The target is a transcriptional antiterminator from Chitinibacteraceae.

Target sequence: MTDYSPISCELHDYLEIACMHRYPLLVERREAPDCLGVALDVFGRHGGEYLRLSTRDGVLDVRLDNLVAITPTEEQARFGRVEYRI

Starting minibinder sequence: NIYKYIYAFLFILYILENGIDVDPRYLRFALKRLARELKHEGSPESLRLVKEIAKALYYYFGDYDEYYYDYFQ

Folding the sequences together gives this model.
Amino acid sequence: MTDYSPISCELHDYLEIACMHRYPLLVERREAPDCLGVALDVFGRHGGEYLRLSTRDGVLDVRLDNLVAITPTEEQARFGRVEYRI
Amino acid sequence: NIYKYIYAFLFILYILENGIDVDPRYLRFALKRLARELKHEGSPESLRLVKEIAKALYYYFGDYDEYYYDYFQ
């Protein structure tokens, strides 16, 4: 899990929109439990890219290539469930 | 076409430098989106513009996103 391939610009846009609006997200992940958190930022560090979430257990950074899907839990969100990996 | 991106960047800089009342979250997003599209395009001219946009993100918003720098990866 050391090599990172960037996601498409379209898929990245959904993360930026979520961060801009501070959407609470249901985040489905590869080989990890789903988590709930407010989207804080998306950024590159140490050769990878991460979605920063504020969760009840603190700040969590999810590497973008581990995303399976995101779903805003806010009813007025601009998008529904977005798939990243199948 | 590189000129479309140059003009969009200069327009955003004009808004920032002149204190025009636009929600700064939208300006930040617009800069990040321009830089990402240019990095995907990948020409030498585009990559030089990515560097300038990364500087603007740092200067105006305190953003330091390594994705937009040469050493990423």

All structures and effects on binding described here are computational predictions rather than measurements.

## Positions 25 and 65

The first mutant has phenylalanine in place of Arg25 and leucine in place of Asp65. Arg25, on the binder's second helix, rests against target Met20 and hydrogen-bonds to its backbone, while Asp65, in a loop, contacts target Phe43 and hydrogen-bonds to the Gly44 backbone. Predicted binding is far weaker, so the starting sequence remains the working design. The mutant cannot be placed reliably on the target. Neither new side chain can form hydrogen bonds, which may matter, but their effects are not separable.

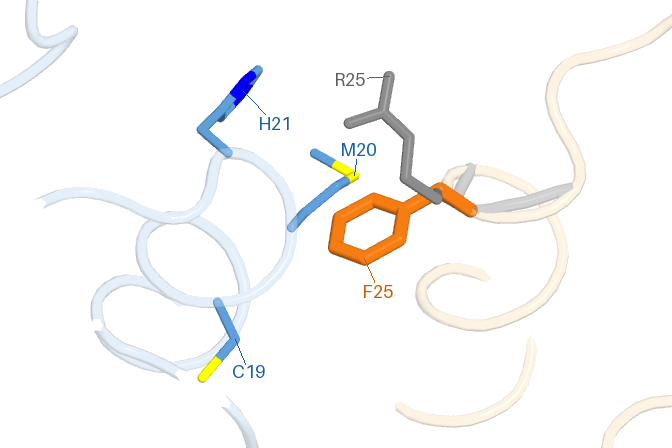
Phenylalanine (orange) in place of Arg25 (gray), overlaid on the earlier pose, with target Cys19, Met20 and His21 in blue. Here and below, any dashes link polar atoms that lie close in one sampled model; the text follows the consensus of the predictions, so the two can differ.

## Positions 36 and 66

Phenylalanine in place of Arg36 accompanies alanine in place of Glu66. Arg36 touches target Cys9, hydrogen-bonds to His12 and pairs with Glu49; Glu66 forms a salt bridge with target Arg45 and hydrogen bonds to the Gly44 and His46 backbone. This mutant comes out far behind in the prediction. Its binding mode is uncertain, plausibly because both changes remove a charge that complements the target.

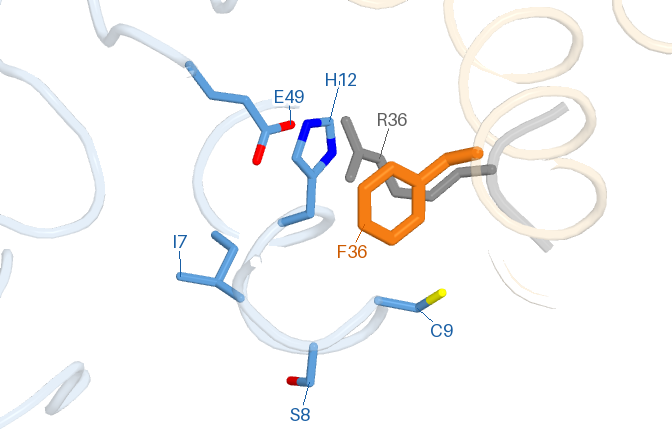
Phenylalanine in place of Arg36, with target Cys9, His12 and Glu49.

## Position 67

Alanine is tried in place of Tyr67, a loop residue lying against target Pro6 and Glu49. Predicted affinity is much lower. No dependable complex emerges, suggesting that a methyl group cannot cover the surface occupied by the ring.

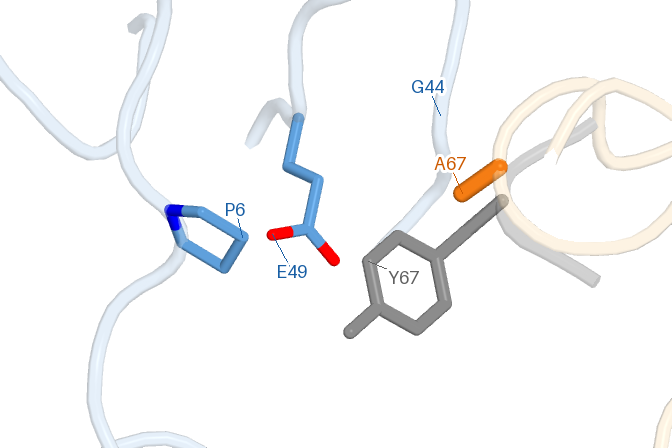
Alanine in place of Tyr67, with target Pro6, Gly44 and Glu49.

## Position 53

Threonine goes in place of Ile53, a third-helix residue with no persistent target contact. The result is a far poorer predicted binder, with no trustworthy placement. Interface contacts do not explain this; a smaller, polar side chain may destabilize the binder's own fold.

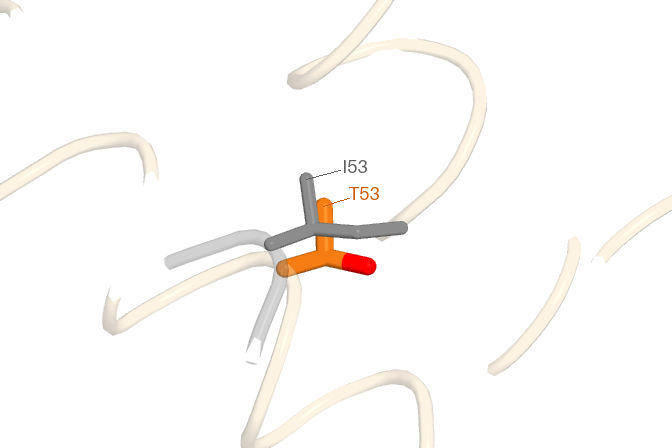
Threonine in place of Ile53, with no target residue near enough to show.

## Position 64

This mutant carries leucine in place of Tyr64, a loop residue whose backbone hydrogen-bonds to target Arg45. The change is predicted to be harmful. That bond survives, but binder Phe72 loses contact with target Gly48, so the tyrosine may help to arrange the binder's tail.

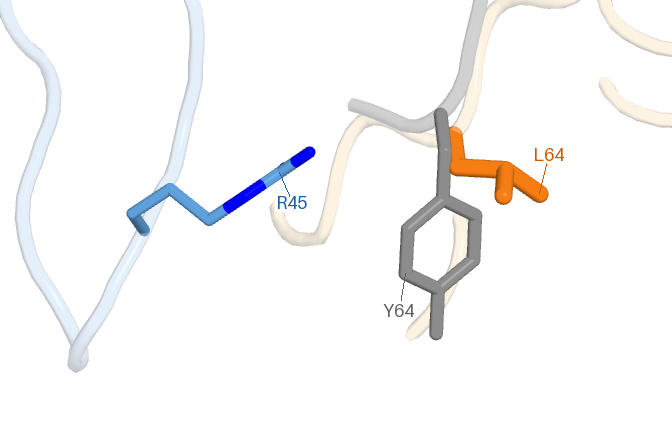
Leucine in place of Tyr64, with target Arg45.

## Position 25

Leucine is introduced in place of Arg25, which meets target Met20 and bonds to its backbone. Predicted affinity is higher, and this mutant becomes the working design. Leu25 nestles against target Cys19 and Met20, binder Phe29 exchanges target Ile17 for Cys19, and binder Lys32 gives up its packing and salt bridge with target Glu16. A nonpolar side chain probably suits this sulfur-containing patch well enough to outweigh the lost polar bonds.

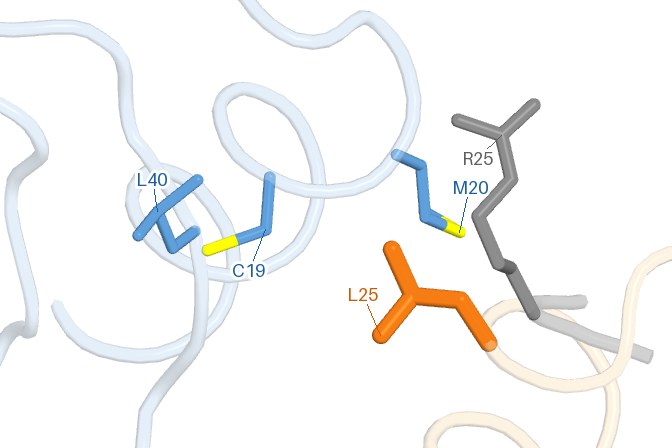
Leucine in place of Arg25, the old binder overlaid on the new pose, with target Cys19, Met20 and Leu40.

## Position 65

Glutamate in place of Asp65 lengthens the side chain that touches target Phe43 and bonds to the Gly44 backbone. Predicted binding is much weaker than for the working design, and the complex is poorly defined. Since the charge is retained, the likely difficulty is geometric: an extra methylene could misalign the carboxylate with the target strand.

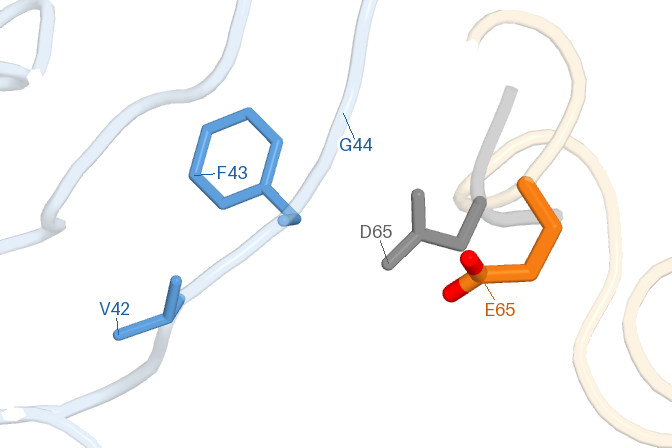
Glutamate in place of Asp65, with target Val42, Phe43 and Gly44.

## Position 30

Glycine stands in place of Ala30, which makes no consistent target contact from the second helix. The prediction puts this mutant far behind. Gly30 also stays off the target, while binder Arg36 gains a salt bridge to target Glu16 and binder Glu66 loses its bridge to target Arg45. Glycine may loosen the helix that presents the binding residues.

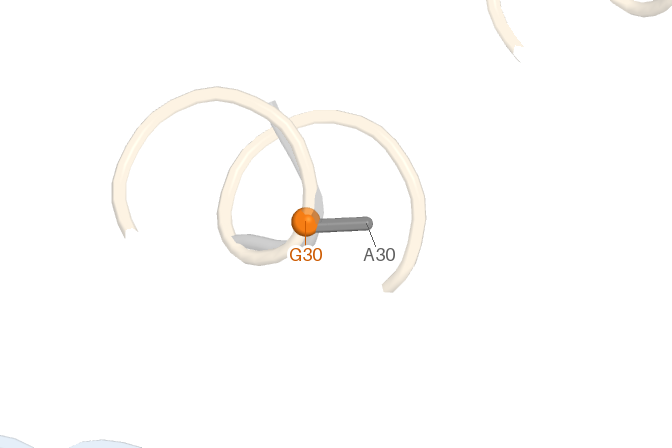
Glycine in place of Ala30, with no target residue near enough to show.

## Positions 26 and 37

The second helix receives isoleucine in place of Tyr26 and arginine in place of Glu37. In the working design, Tyr26 only grazes target Met20, and Glu37 has no regular partner on the target. The mutant is a better predicted binder, and both changes are carried forward alongside Leu25. Ile26 likewise just brushes Met20, whereas Arg37 forms a salt bridge with target Asp13. Reversing a charge near that aspartate is a plausible explanation, although neither change is tested alone.

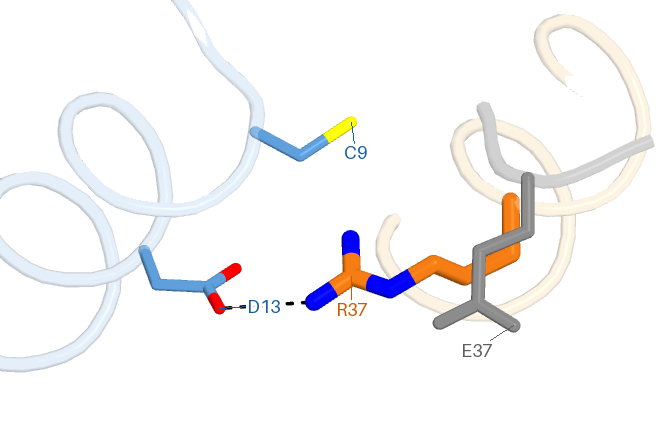
Arginine in place of Glu37, with target Cys9 and Asp13.

## Position 66

Isoleucine is placed in the loop in place of Glu66, the partner of target Gly44, Arg45 and His46. This is predicted to be very harmful. Ile66 holds no lasting contact, and the binder shifts: its Asp65 settles against target Gly44, but its Leu25, Phe29 and His40 part from target Met20, Val42 and Cys9, respectively. The glutamate's polar bonds therefore seem to help orient the whole binder.

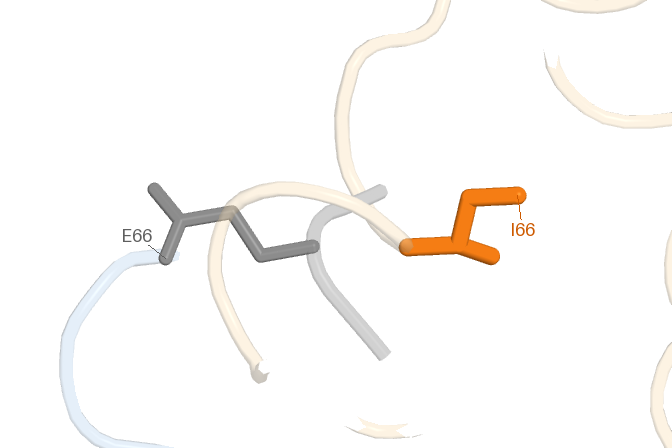
Isoleucine in place of Glu66, the old binder overlaid on the new pose, with no target residue near enough to show.

## Position 65 again

Threonine is tested in place of Asp65, which engages target Phe43 and the Gly44 backbone. Predicted affinity is far lower, and no clear binding mode is found. A branched, neutral side chain apparently cannot substitute for the short carboxylate.

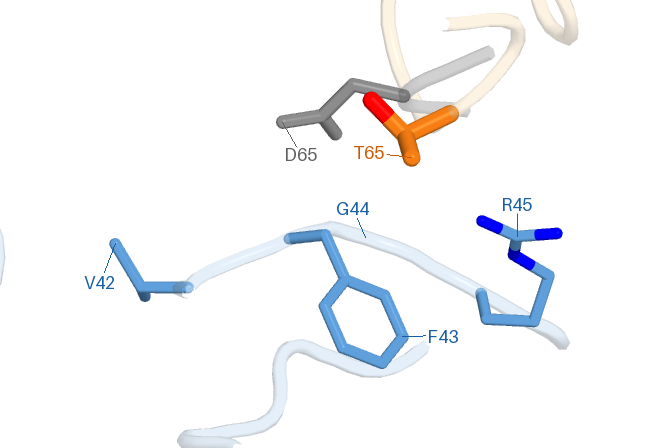
Threonine in place of Asp65, overlaid on the earlier pose, with target Val42 through Arg45.

## Position 66 again

Alanine in place of Glu66 is now the sole change, at the contact with target Gly44, Arg45 and His46. The mutant comes out well behind the working design in the prediction. Ala66 keeps no stable contact, even through its backbone, and binder Phe72 leaves target Gly47. As small alanine and bulky isoleucine fare alike, losing the carboxylate is the likelier cause than size.

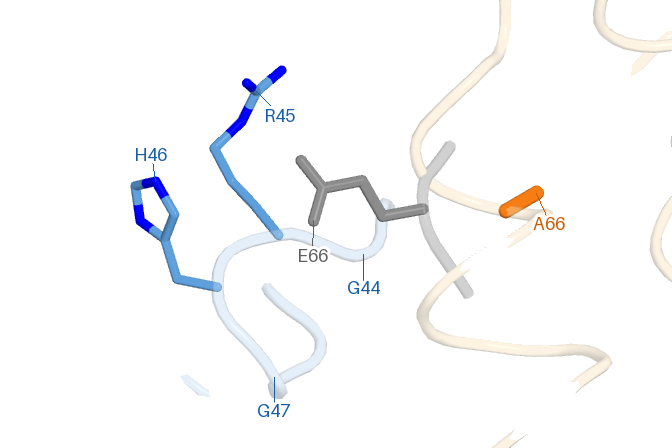
Alanine in place of Glu66, with target Gly44 through Gly47.

## Positions 65 and 66

Serine in place of Asp65 and lysine in place of Glu66 alter the acidic pair that contacts target Phe43 through His46. Binding is predicted to be far weaker. The binder's position is unresolved; lysine may repel target Arg45, though the missing aspartate could matter as much.

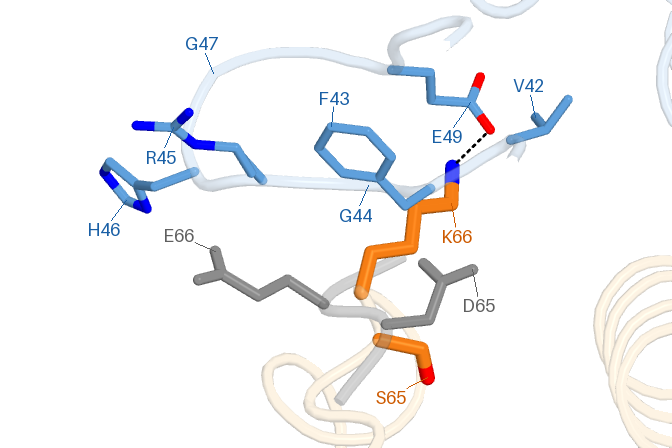
Serine in place of Asp65 and lysine in place of Glu66, with target Val42 through Gly47 and Glu49.

## Positions 29 and 40

Proline in place of Phe29 is combined with tyrosine in place of His40. Phe29 sits among target Glu16, Cys19, Met20 and Val42, and His40 leans on target Cys9. Together they give a much poorer predicted binder. Tyr40 retains the Cys9 contact, but Pro29 only skims Glu16 and Met20. Binder Leu25 loses target Met20, while binder Lys32 gains salt bridges to target Glu16 and Asp41. Losing the aromatic ring and straining the helix are likely costs, but a contribution from Tyr40 cannot be excluded.

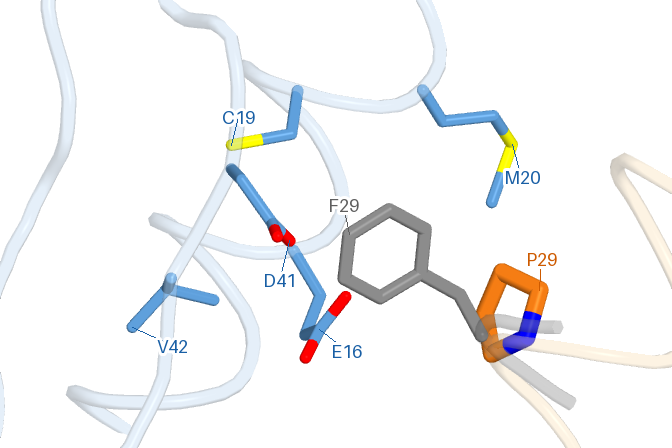
Proline in place of Phe29, with target Glu16, Cys19, Met20, Asp41 and Val42.

## Position 67 again

Leucine appears in place of Tyr67, the neighbor of target Pro6 and Glu49. The change is predicted to be strongly harmful, leaving no credible placement. Taken with the alanine mutant, this suggests that hydrophobicity is insufficient and that the flat ring or its hydroxyl matters.

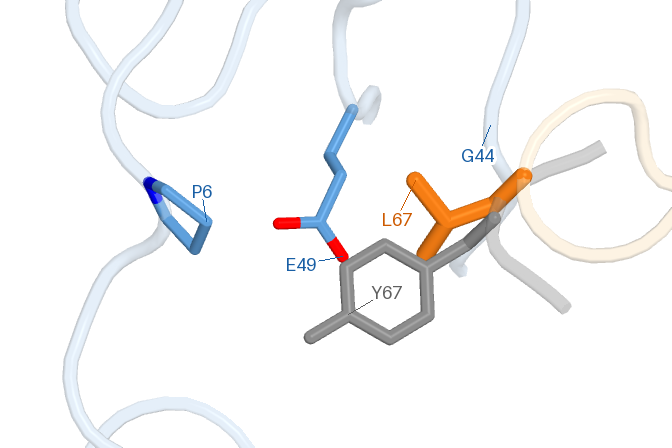
Leucine in place of Tyr67, with target Pro6, Gly44 and Glu49.

## Positions 66 and 67

This mutant has arginine in place of Glu66, which pairs with target Arg45, and glutamate in place of Tyr67, which covers target Pro6 and Glu49. Its predicted affinity is much lower. The complex is too uncertain to assign contacts, but each new side chain would face a like charge in the earlier arrangement, making repulsion a reasonable inference.

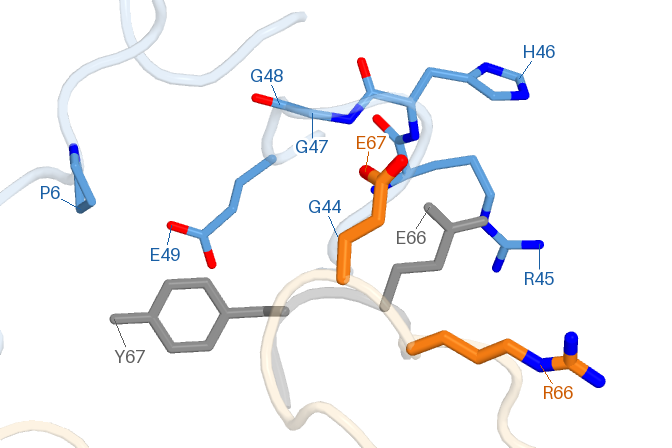
Arginine in place of Glu66 and glutamate in place of Tyr67, overlaid on the earlier pose, with target Pro6 and Gly44 through Glu49.

## The resulting design

The best design carries Leu25, Ile26 and Arg37, and is a far better predicted binder than the starting sequence, with a confidently modelled interface.

Final sequence: NIYKYIYAFLFILYILENGIDVDPLILRFALKRLARRLKHEGSPESLRLVKEIAKALYYYFGDYDEYYYDYFQ

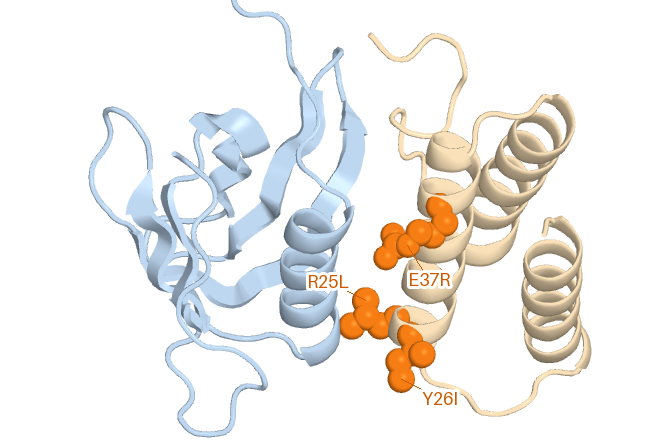
The final complex, with the target pale blue, the binder pale orange and the side chains that differ from the start as orange spheres.

The predictions favor a binder that engages this target through both a helix and a loop. On the helix, they favor nonpolar Leu25 and aromatic Phe29 around target Met20, with arginines at binder positions 28, 33, 36 and 37 facing the target's acidic Asp41, Asp13 and Glu49. In the loop, they favor a short carboxylate at 65 for the target's Gly44 backbone, glutamate at 66 for target Arg45, and tyrosine at 67 against target Pro6 and Glu49, with Tyr64 retained nearby. They argue against lengthening Asp65, neutralizing or reversing the loop's acidic pair, and removing interface aromatic rings. They also disfavor glycine at 30 and threonine at 53, where the binder's own fold is probably at stake.